A site built mostly from loops poses an awkward chemical problem. Its exposed backbone amides need hydrogen-bond partners, its hydrophobic side chains need cover, and its charged groups are costly to take out of water. The target here, a ribonuclease P protein component from Lentisphaerota, presents such a site to a nanobody. All structures and binding effects described below are computed, and none is measured.

Target sequence: MEHFAGSHNVSTGLDGRILKQTLTEHDKLKLKSDFMLVREKGKKQTSPFAVLLYLVPDGNQSLDSVKCGIICSRRFDRRAVRRNRARRLLWESFRLMKQRIMPCQMIFIPRREILNARMQDVAVQMEMMFFRAKILMHSQK

Starting nanobody: QVQLVETGGGLVQPGGSLRLSCTASGFTLYDYNTTWYRQAPGKQRELVAVIRKGSNLTNYTDSVRGRFTISRDNTKNMVYLQMNSLKPEDTAVYYCNVANNKSWGQGTQVTVSS

Residues are numbered sequentially along each chain, not by an antibody scheme, and mutations are always in the binder. In the starting model, the binder's CDR2 lies along target residues K134 to Q140, its L47 and V50 cover target M102, and its CDR1 and CDR3 reach the target loop around S62 and D64. This design is the initial running best.

The first variant, R52→A + N59→V + N100→S, is predicted to bind worse. In CDR2, alanine gives up the arginine's hydrogen bonds to target Q99, while valine trades hydrogen bonds to the backbone of target K134 and L136 for nonpolar contact. In CDR3, position 100 loses its backbone bond to target S62. The lost polar pairing is a plausible cause, though no single mutation can be blamed.

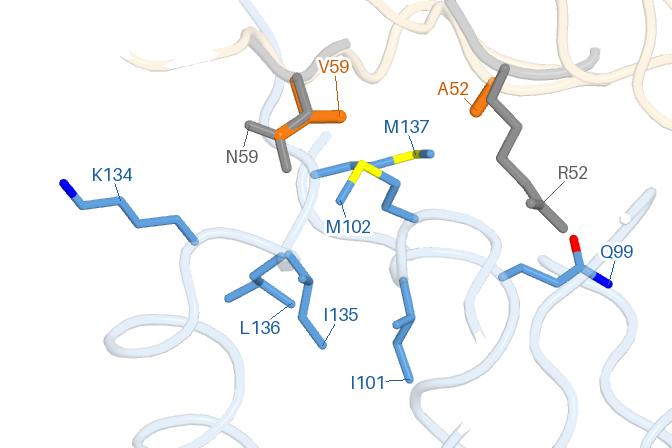
N59→V and R52→A near target Q99, M102 and K134 to M137, with old side chains in gray, new ones in orange and target residues in blue. In every panel, a dashed line is a polar contact in that particular model; a bond that most other predictions lack is treated as absent in the text.

With N56→D, predicted binding is essentially unchanged. Both side chains at this CDR2 position only graze target H138, S139 and Q140, so the added charge probably has little to act on. The starting design stays.

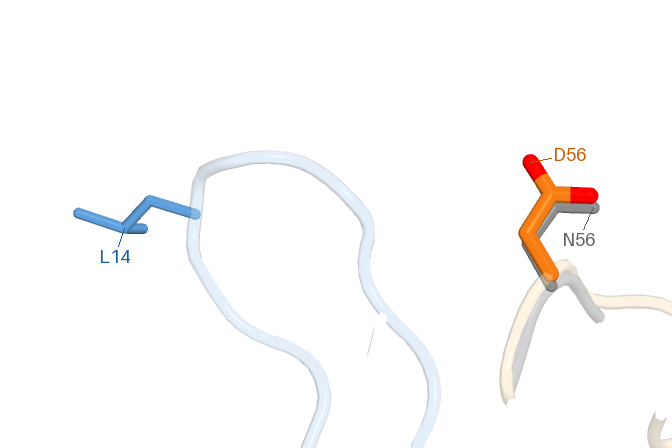
N56→D, shown with target L14.

N33→L + L57→E + T58→A is expected to be a much weaker binder, and yields no reliable model of the complex. In the running best, N33 of CDR1 bonds to the backbone of target D64, L57 of CDR2 rests against target L14, R100 and M137 to S139, and T58 pairs with target H138. Placing a carboxylate near leucine and methionine may be costly, but the effects cannot be separated.

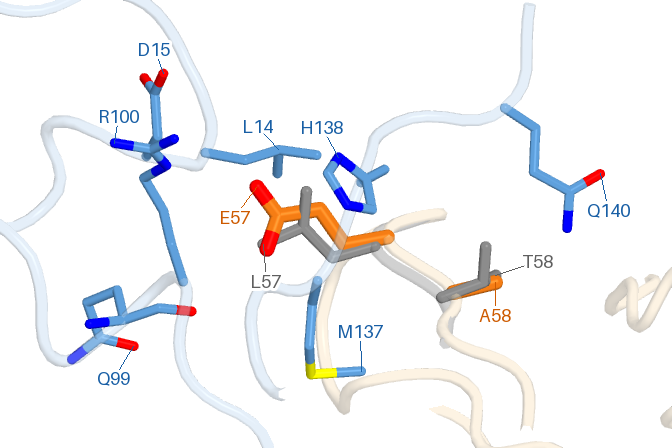
L57→E and T58→A, laid onto the earlier design's pose, near target L14, R100, M137 and H138.

L57→I alone scores far below the running best, again without a dependable pose. Isoleucine matches leucine in size and hydrophobicity but branches at the β-carbon, next to the backbone. The surface around target M137 and H138 therefore seems sensitive to shape.

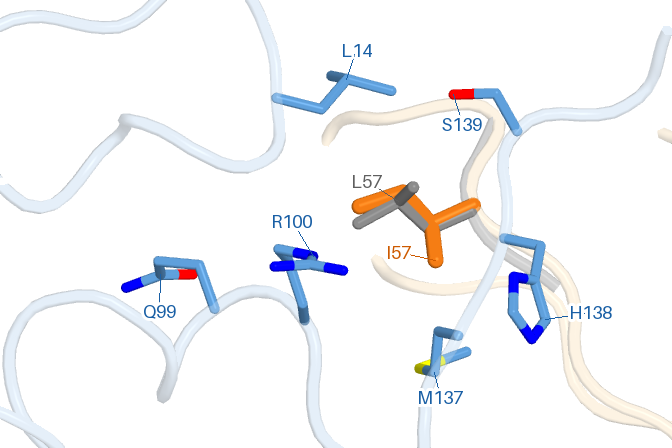
L57→I, laid onto the earlier design's pose, beside target L14, R100 and M137 to S139.

L57→I + T58→A is also predicted to bind far worse. No trustworthy pose emerges, so trimming the neighboring threonine does not appear to make room for isoleucine.

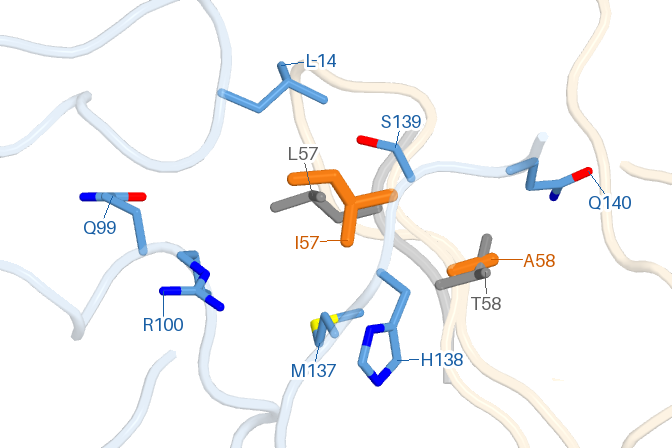
L57→I and T58→A, laid onto the earlier design's pose, beside target L14 and M137 to Q140.

For N33→V + N56→V + A99→M, predicted binding is sharply reduced, and the binder cannot be placed with confidence. Valine cannot reproduce the side-chain hydrogen bond of N33, and methionine adds bulk where the CDR3 alanine meets target D64. Either could disturb the fit against this polar loop.

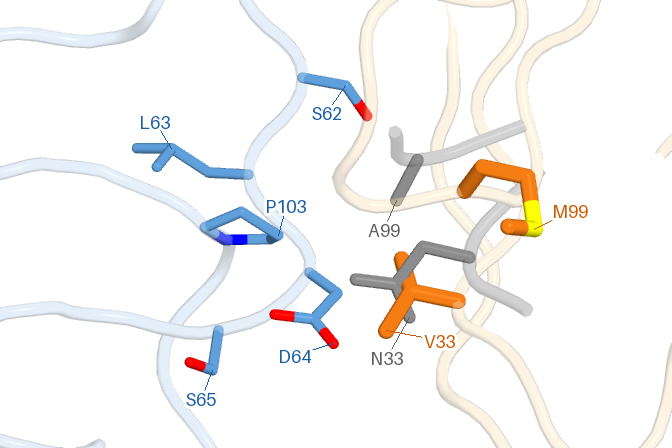
N33→V and A99→M near target S62 to S65 and P103.

R52→K + A99→G is predicted to bind better and becomes the running best. Lysine still lies against target Q99, although without the arginine's hydrogen bonds. Glycine exchanges contact with target D64 for a backbone hydrogen bond to target S62, and the binder's framework Y37 gains contact with target D58. Removing the methyl group may let CDR3 settle differently, but the credit belongs to the pair.

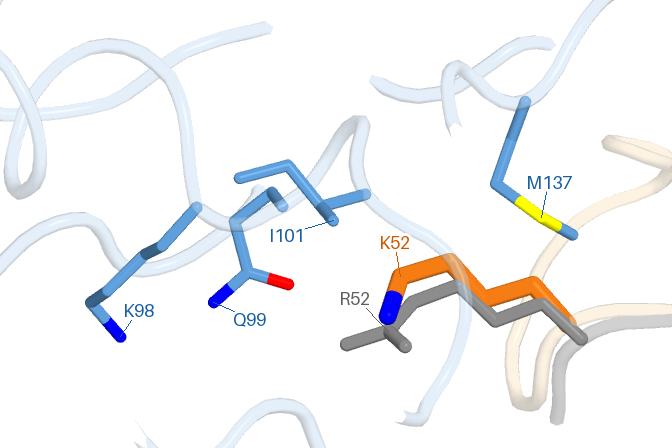
R52→K beside target K98, Q99, I101 and M137.

K52→R + G99→S + N100→S scores below this new running best. Arginine restores the hydrogen bonds to target Q99, yet serine at binder position 99 loses the backbone bond to target S62, and Y30 of CDR1 loses its bond to target R17. Regaining the arginine's contacts apparently does not offset the other changes.

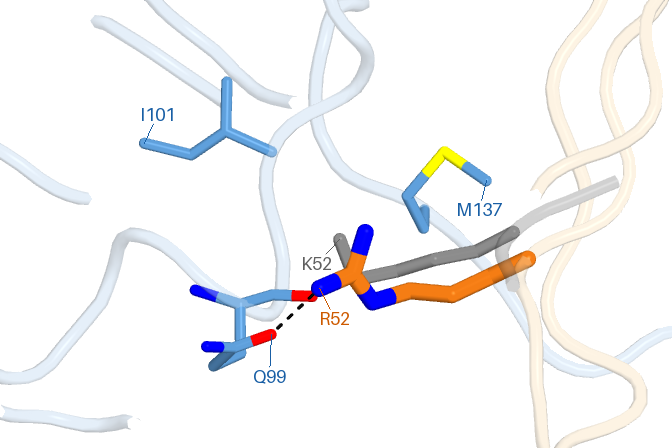
K52→R beside target Q99, I101 and M137.

T58→A + N100→S leaves predicted binding about the same and is not kept. Alanine loses one way of bonding to target H138 but preserves the backbone-to-backbone pairing, which needs no hydroxyl, as well as the contact with target Q140. Serine settles against target D64. Elsewhere, the binder's K52 gains a hydrogen bond and its Y30 loses one.

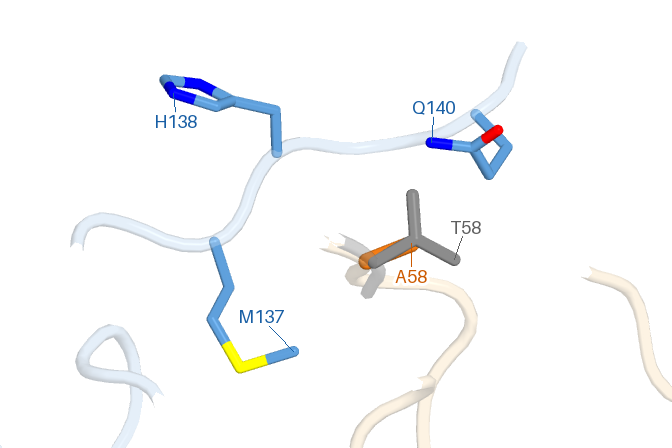
T58→A beside target M137, H138 and Q140.

L57→I + T58→A + G99→S is expected to be a far weaker binder. Here a pose is available, in which isoleucine still touches target M137 and H138 but misses target L14 and S139. Serine 99 bonds to target D64, and new backbone bonds form elsewhere, without rescuing the variant. Given its earlier effect alone, L57→I is the likeliest cause.

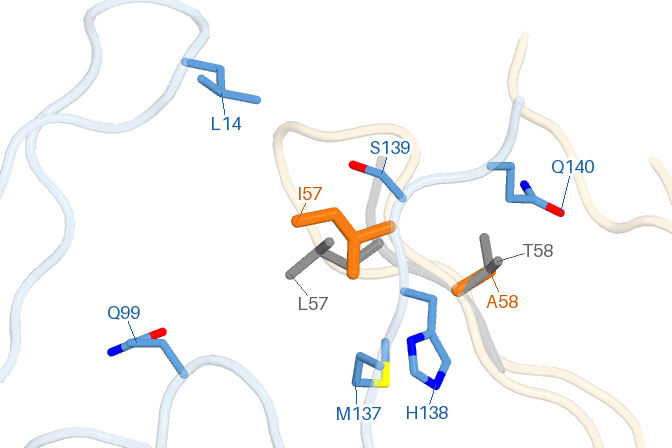
L57→I and T58→A beside target L14 and M137 to Q140.

Predicted binding is greatly reduced by L57→E + G99→P, which gives no credible pose. Glutamate brings charge to the leucine's partly hydrophobic seat. Proline restricts the backbone and lacks an amide hydrogen, at a position whose backbone had bonded to target S62. Both are plausible liabilities.

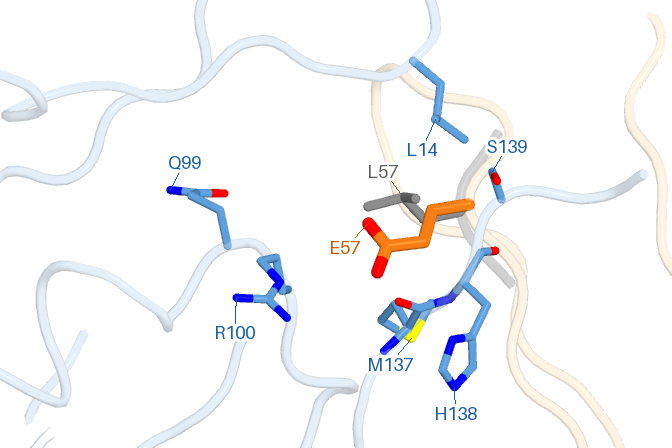
L57→E, laid onto the earlier design's pose, near target L14, R100 and M137 to S139.

N33→H + N59→F scores far below the running best. Histidine loses the hydrogen bond to target D64. Phenylalanine reaches target M102, I135 and M137 but cannot bond to the backbone of target K134 and L136, and the binder's L47 and V50 come away from target M102. The ring may be displacing useful packing while leaving backbone groups unpaired.

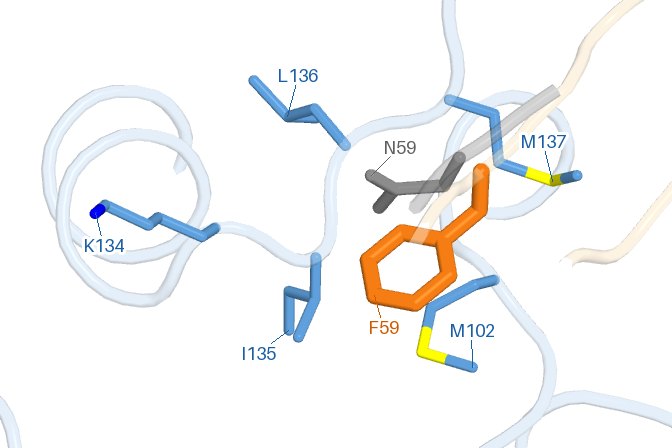
N59→F among target M102 and K134 to M137.

N33→Y + T58→A + N101→K is expected to be a stronger binder, and all three mutations are carried forward. Tyrosine keeps the contact with target P103, a natural partner for an aromatic ring, while giving up the bond to target D64. Alanine keeps the backbone pairing with target H138, and the CDR3 lysine only brushes target S62. The binder's K52 gains a hydrogen bond to target Q99. These modest shifts do not clearly identify the source of the gain.

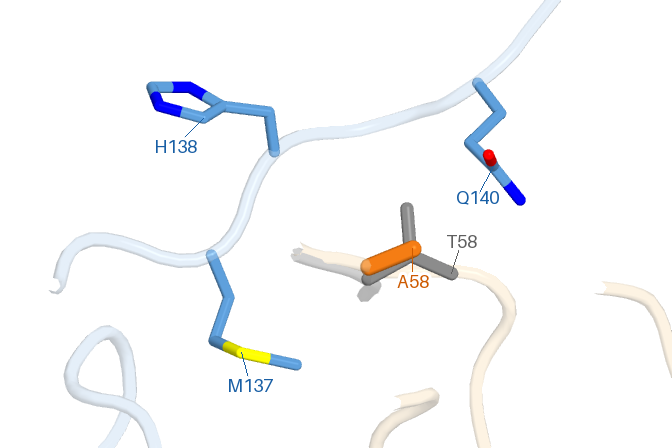
T58→A with target M137, H138 and Q140.

With N100→S alone, predicted binding is improved, and this variant becomes the running best. Serine sits against target D64 just as asparagine did. The new contacts arise in the binder's framework, where Y37 bonds to the backbone of target G59, and R45 bonds to that of target D58 and touches target G59. The smaller residue may let this face approach more closely. Earlier combinations containing it showed no gain, so the benefit may depend on context.

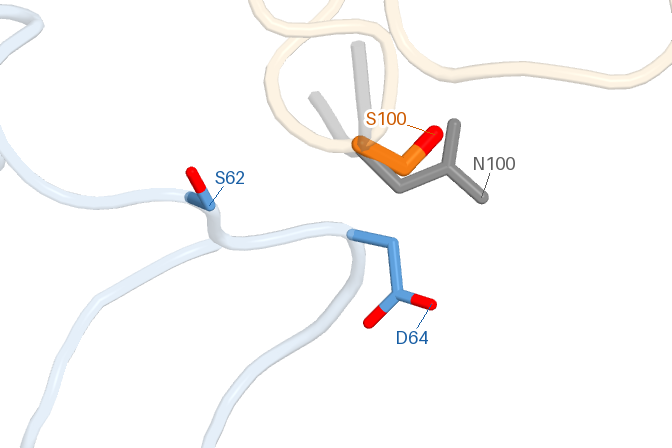
N100→S beside target S62 and D64.

D31→Y + V50→H is predicted to bind much worse. The CDR1 aspartate was only marginally near target R17, and tyrosine finds no lasting partner. Histidine in CDR2 keeps target M102 but loses target M137, while the binder's R45 and L47 shed contacts with the target loop from V56 to N60. A larger, polar ring probably fits the two methionines less well than valine.

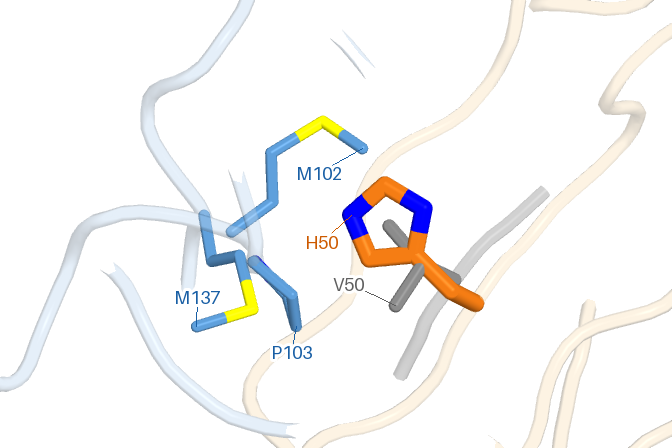
V50→H near target M102, P103 and M137.

K52→R + S55→N + L57→I scores far below the running best. Arginine bonds to target Q99 much as lysine does, and asparagine loses the serine's faint contact with target L14. Isoleucine shifts from target S139 toward M137, and the binder's Y37 loses its bond to target G59. The result fits the previous isoleucine variants, although the other mutations may contribute.

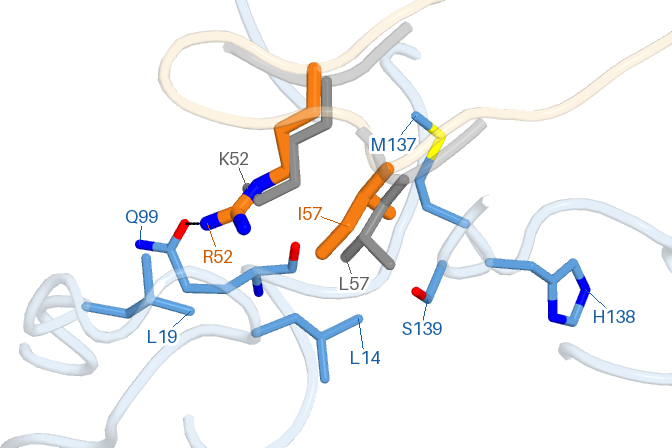
L57→I and K52→R near target L14, Q99 and M137 to S139.

Y30→W + S55→L + L57→S is expected to be a weaker binder. Tryptophan loses the tyrosine's hydrogen bond to target D15 and most of its contact with target R17. Leucine 55 gains packing on target L14, while serine 57 touches target M137 in place of H138 and S139. The decline is milder than with isoleucine or glutamate at position 57, perhaps because a small neutral residue intrudes less or because the new leucine compensates.

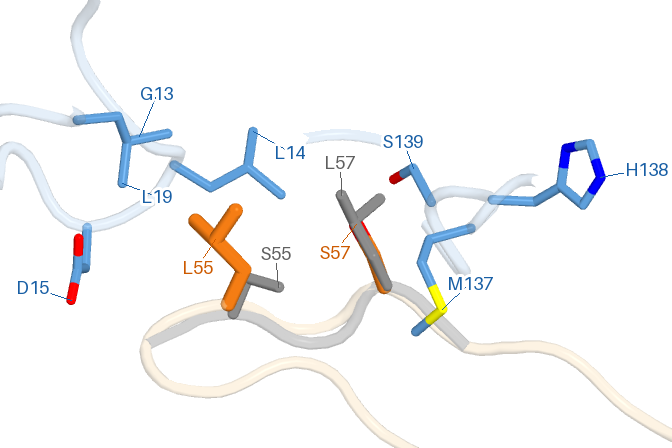
L57→S and S55→L near target L14, L19 and M137 to S139.

For Y30→R + N59→Q, predicted binding is greatly reduced. Arginine makes no persistent contact where tyrosine engaged target D15 and R17, possibly because R17 repels it. Glutamine keeps the bonds to the backbone of target K134 and L136 and adds packing, but the binder's K52 and N56 lose bonds to target Q99 and Q140, respectively. Either the missing ring or the longer amide could be responsible.

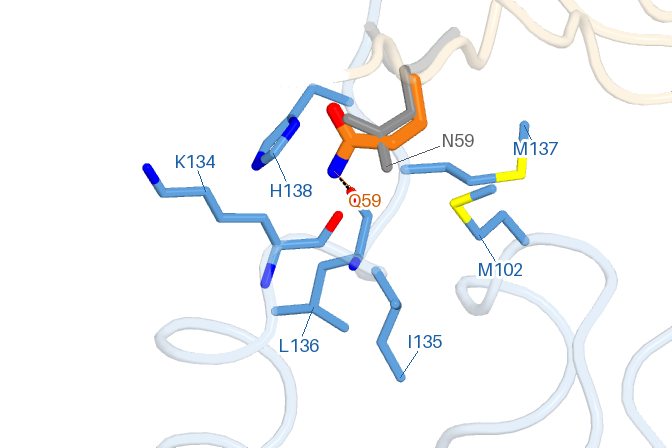
N59→Q among target M102 and K134 to H138.

The best design overall carries N33→Y + R52→K + T58→A + A99→G + N100→S + N101→K. It is predicted to bind far better than the start, with a confidently modelled interface.

Final nanobody: QVQLVETGGGLVQPGGSLRLSCTASGFTLYDYYTTWYRQAPGKQRELVAVIKKGSNLANYTDSVRGRFTISRDNTKNMVYLQMNSLKPEDTAVYYCNVGSKKSWGQGTQVTVSS

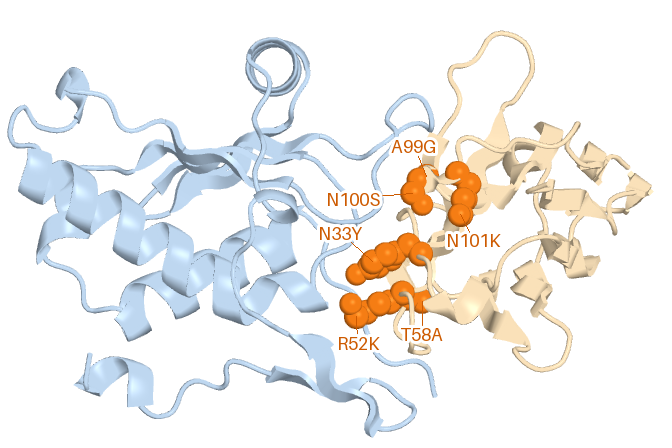
The whole final complex, with the target in pale blue, the binder in pale orange and the side chains that differ from the start as orange spheres.

Against this target, the predictions favor a CDR2 that follows the stretch from K134 to Q140. The clearest preference is for leucine at binder position 57, where even isoleucine is heavily penalized. Position 58 pairs through its backbone and can be alanine, and position 59 appears best served by asparagine, whose short amide bonds to the target backbone. The binder's V50 and L47 supply nonpolar cover for target M102, its K52 bonds to target Q99, and its D62 forms a salt bridge with target K134.

Around this core, the predictions favor tyrosines at binder positions 30 and 33, facing target D15 and R17 and target P103, respectively. They also favor small CDR3 residues, glycine at 99 and serine at 100, with framework Y37 and R45 meeting the target loop around G59. They weigh against β-branching or negative charge at binder position 57, rings at 50 or 59, and bulk or proline at 99, although most of these were seen only in combination with other mutations.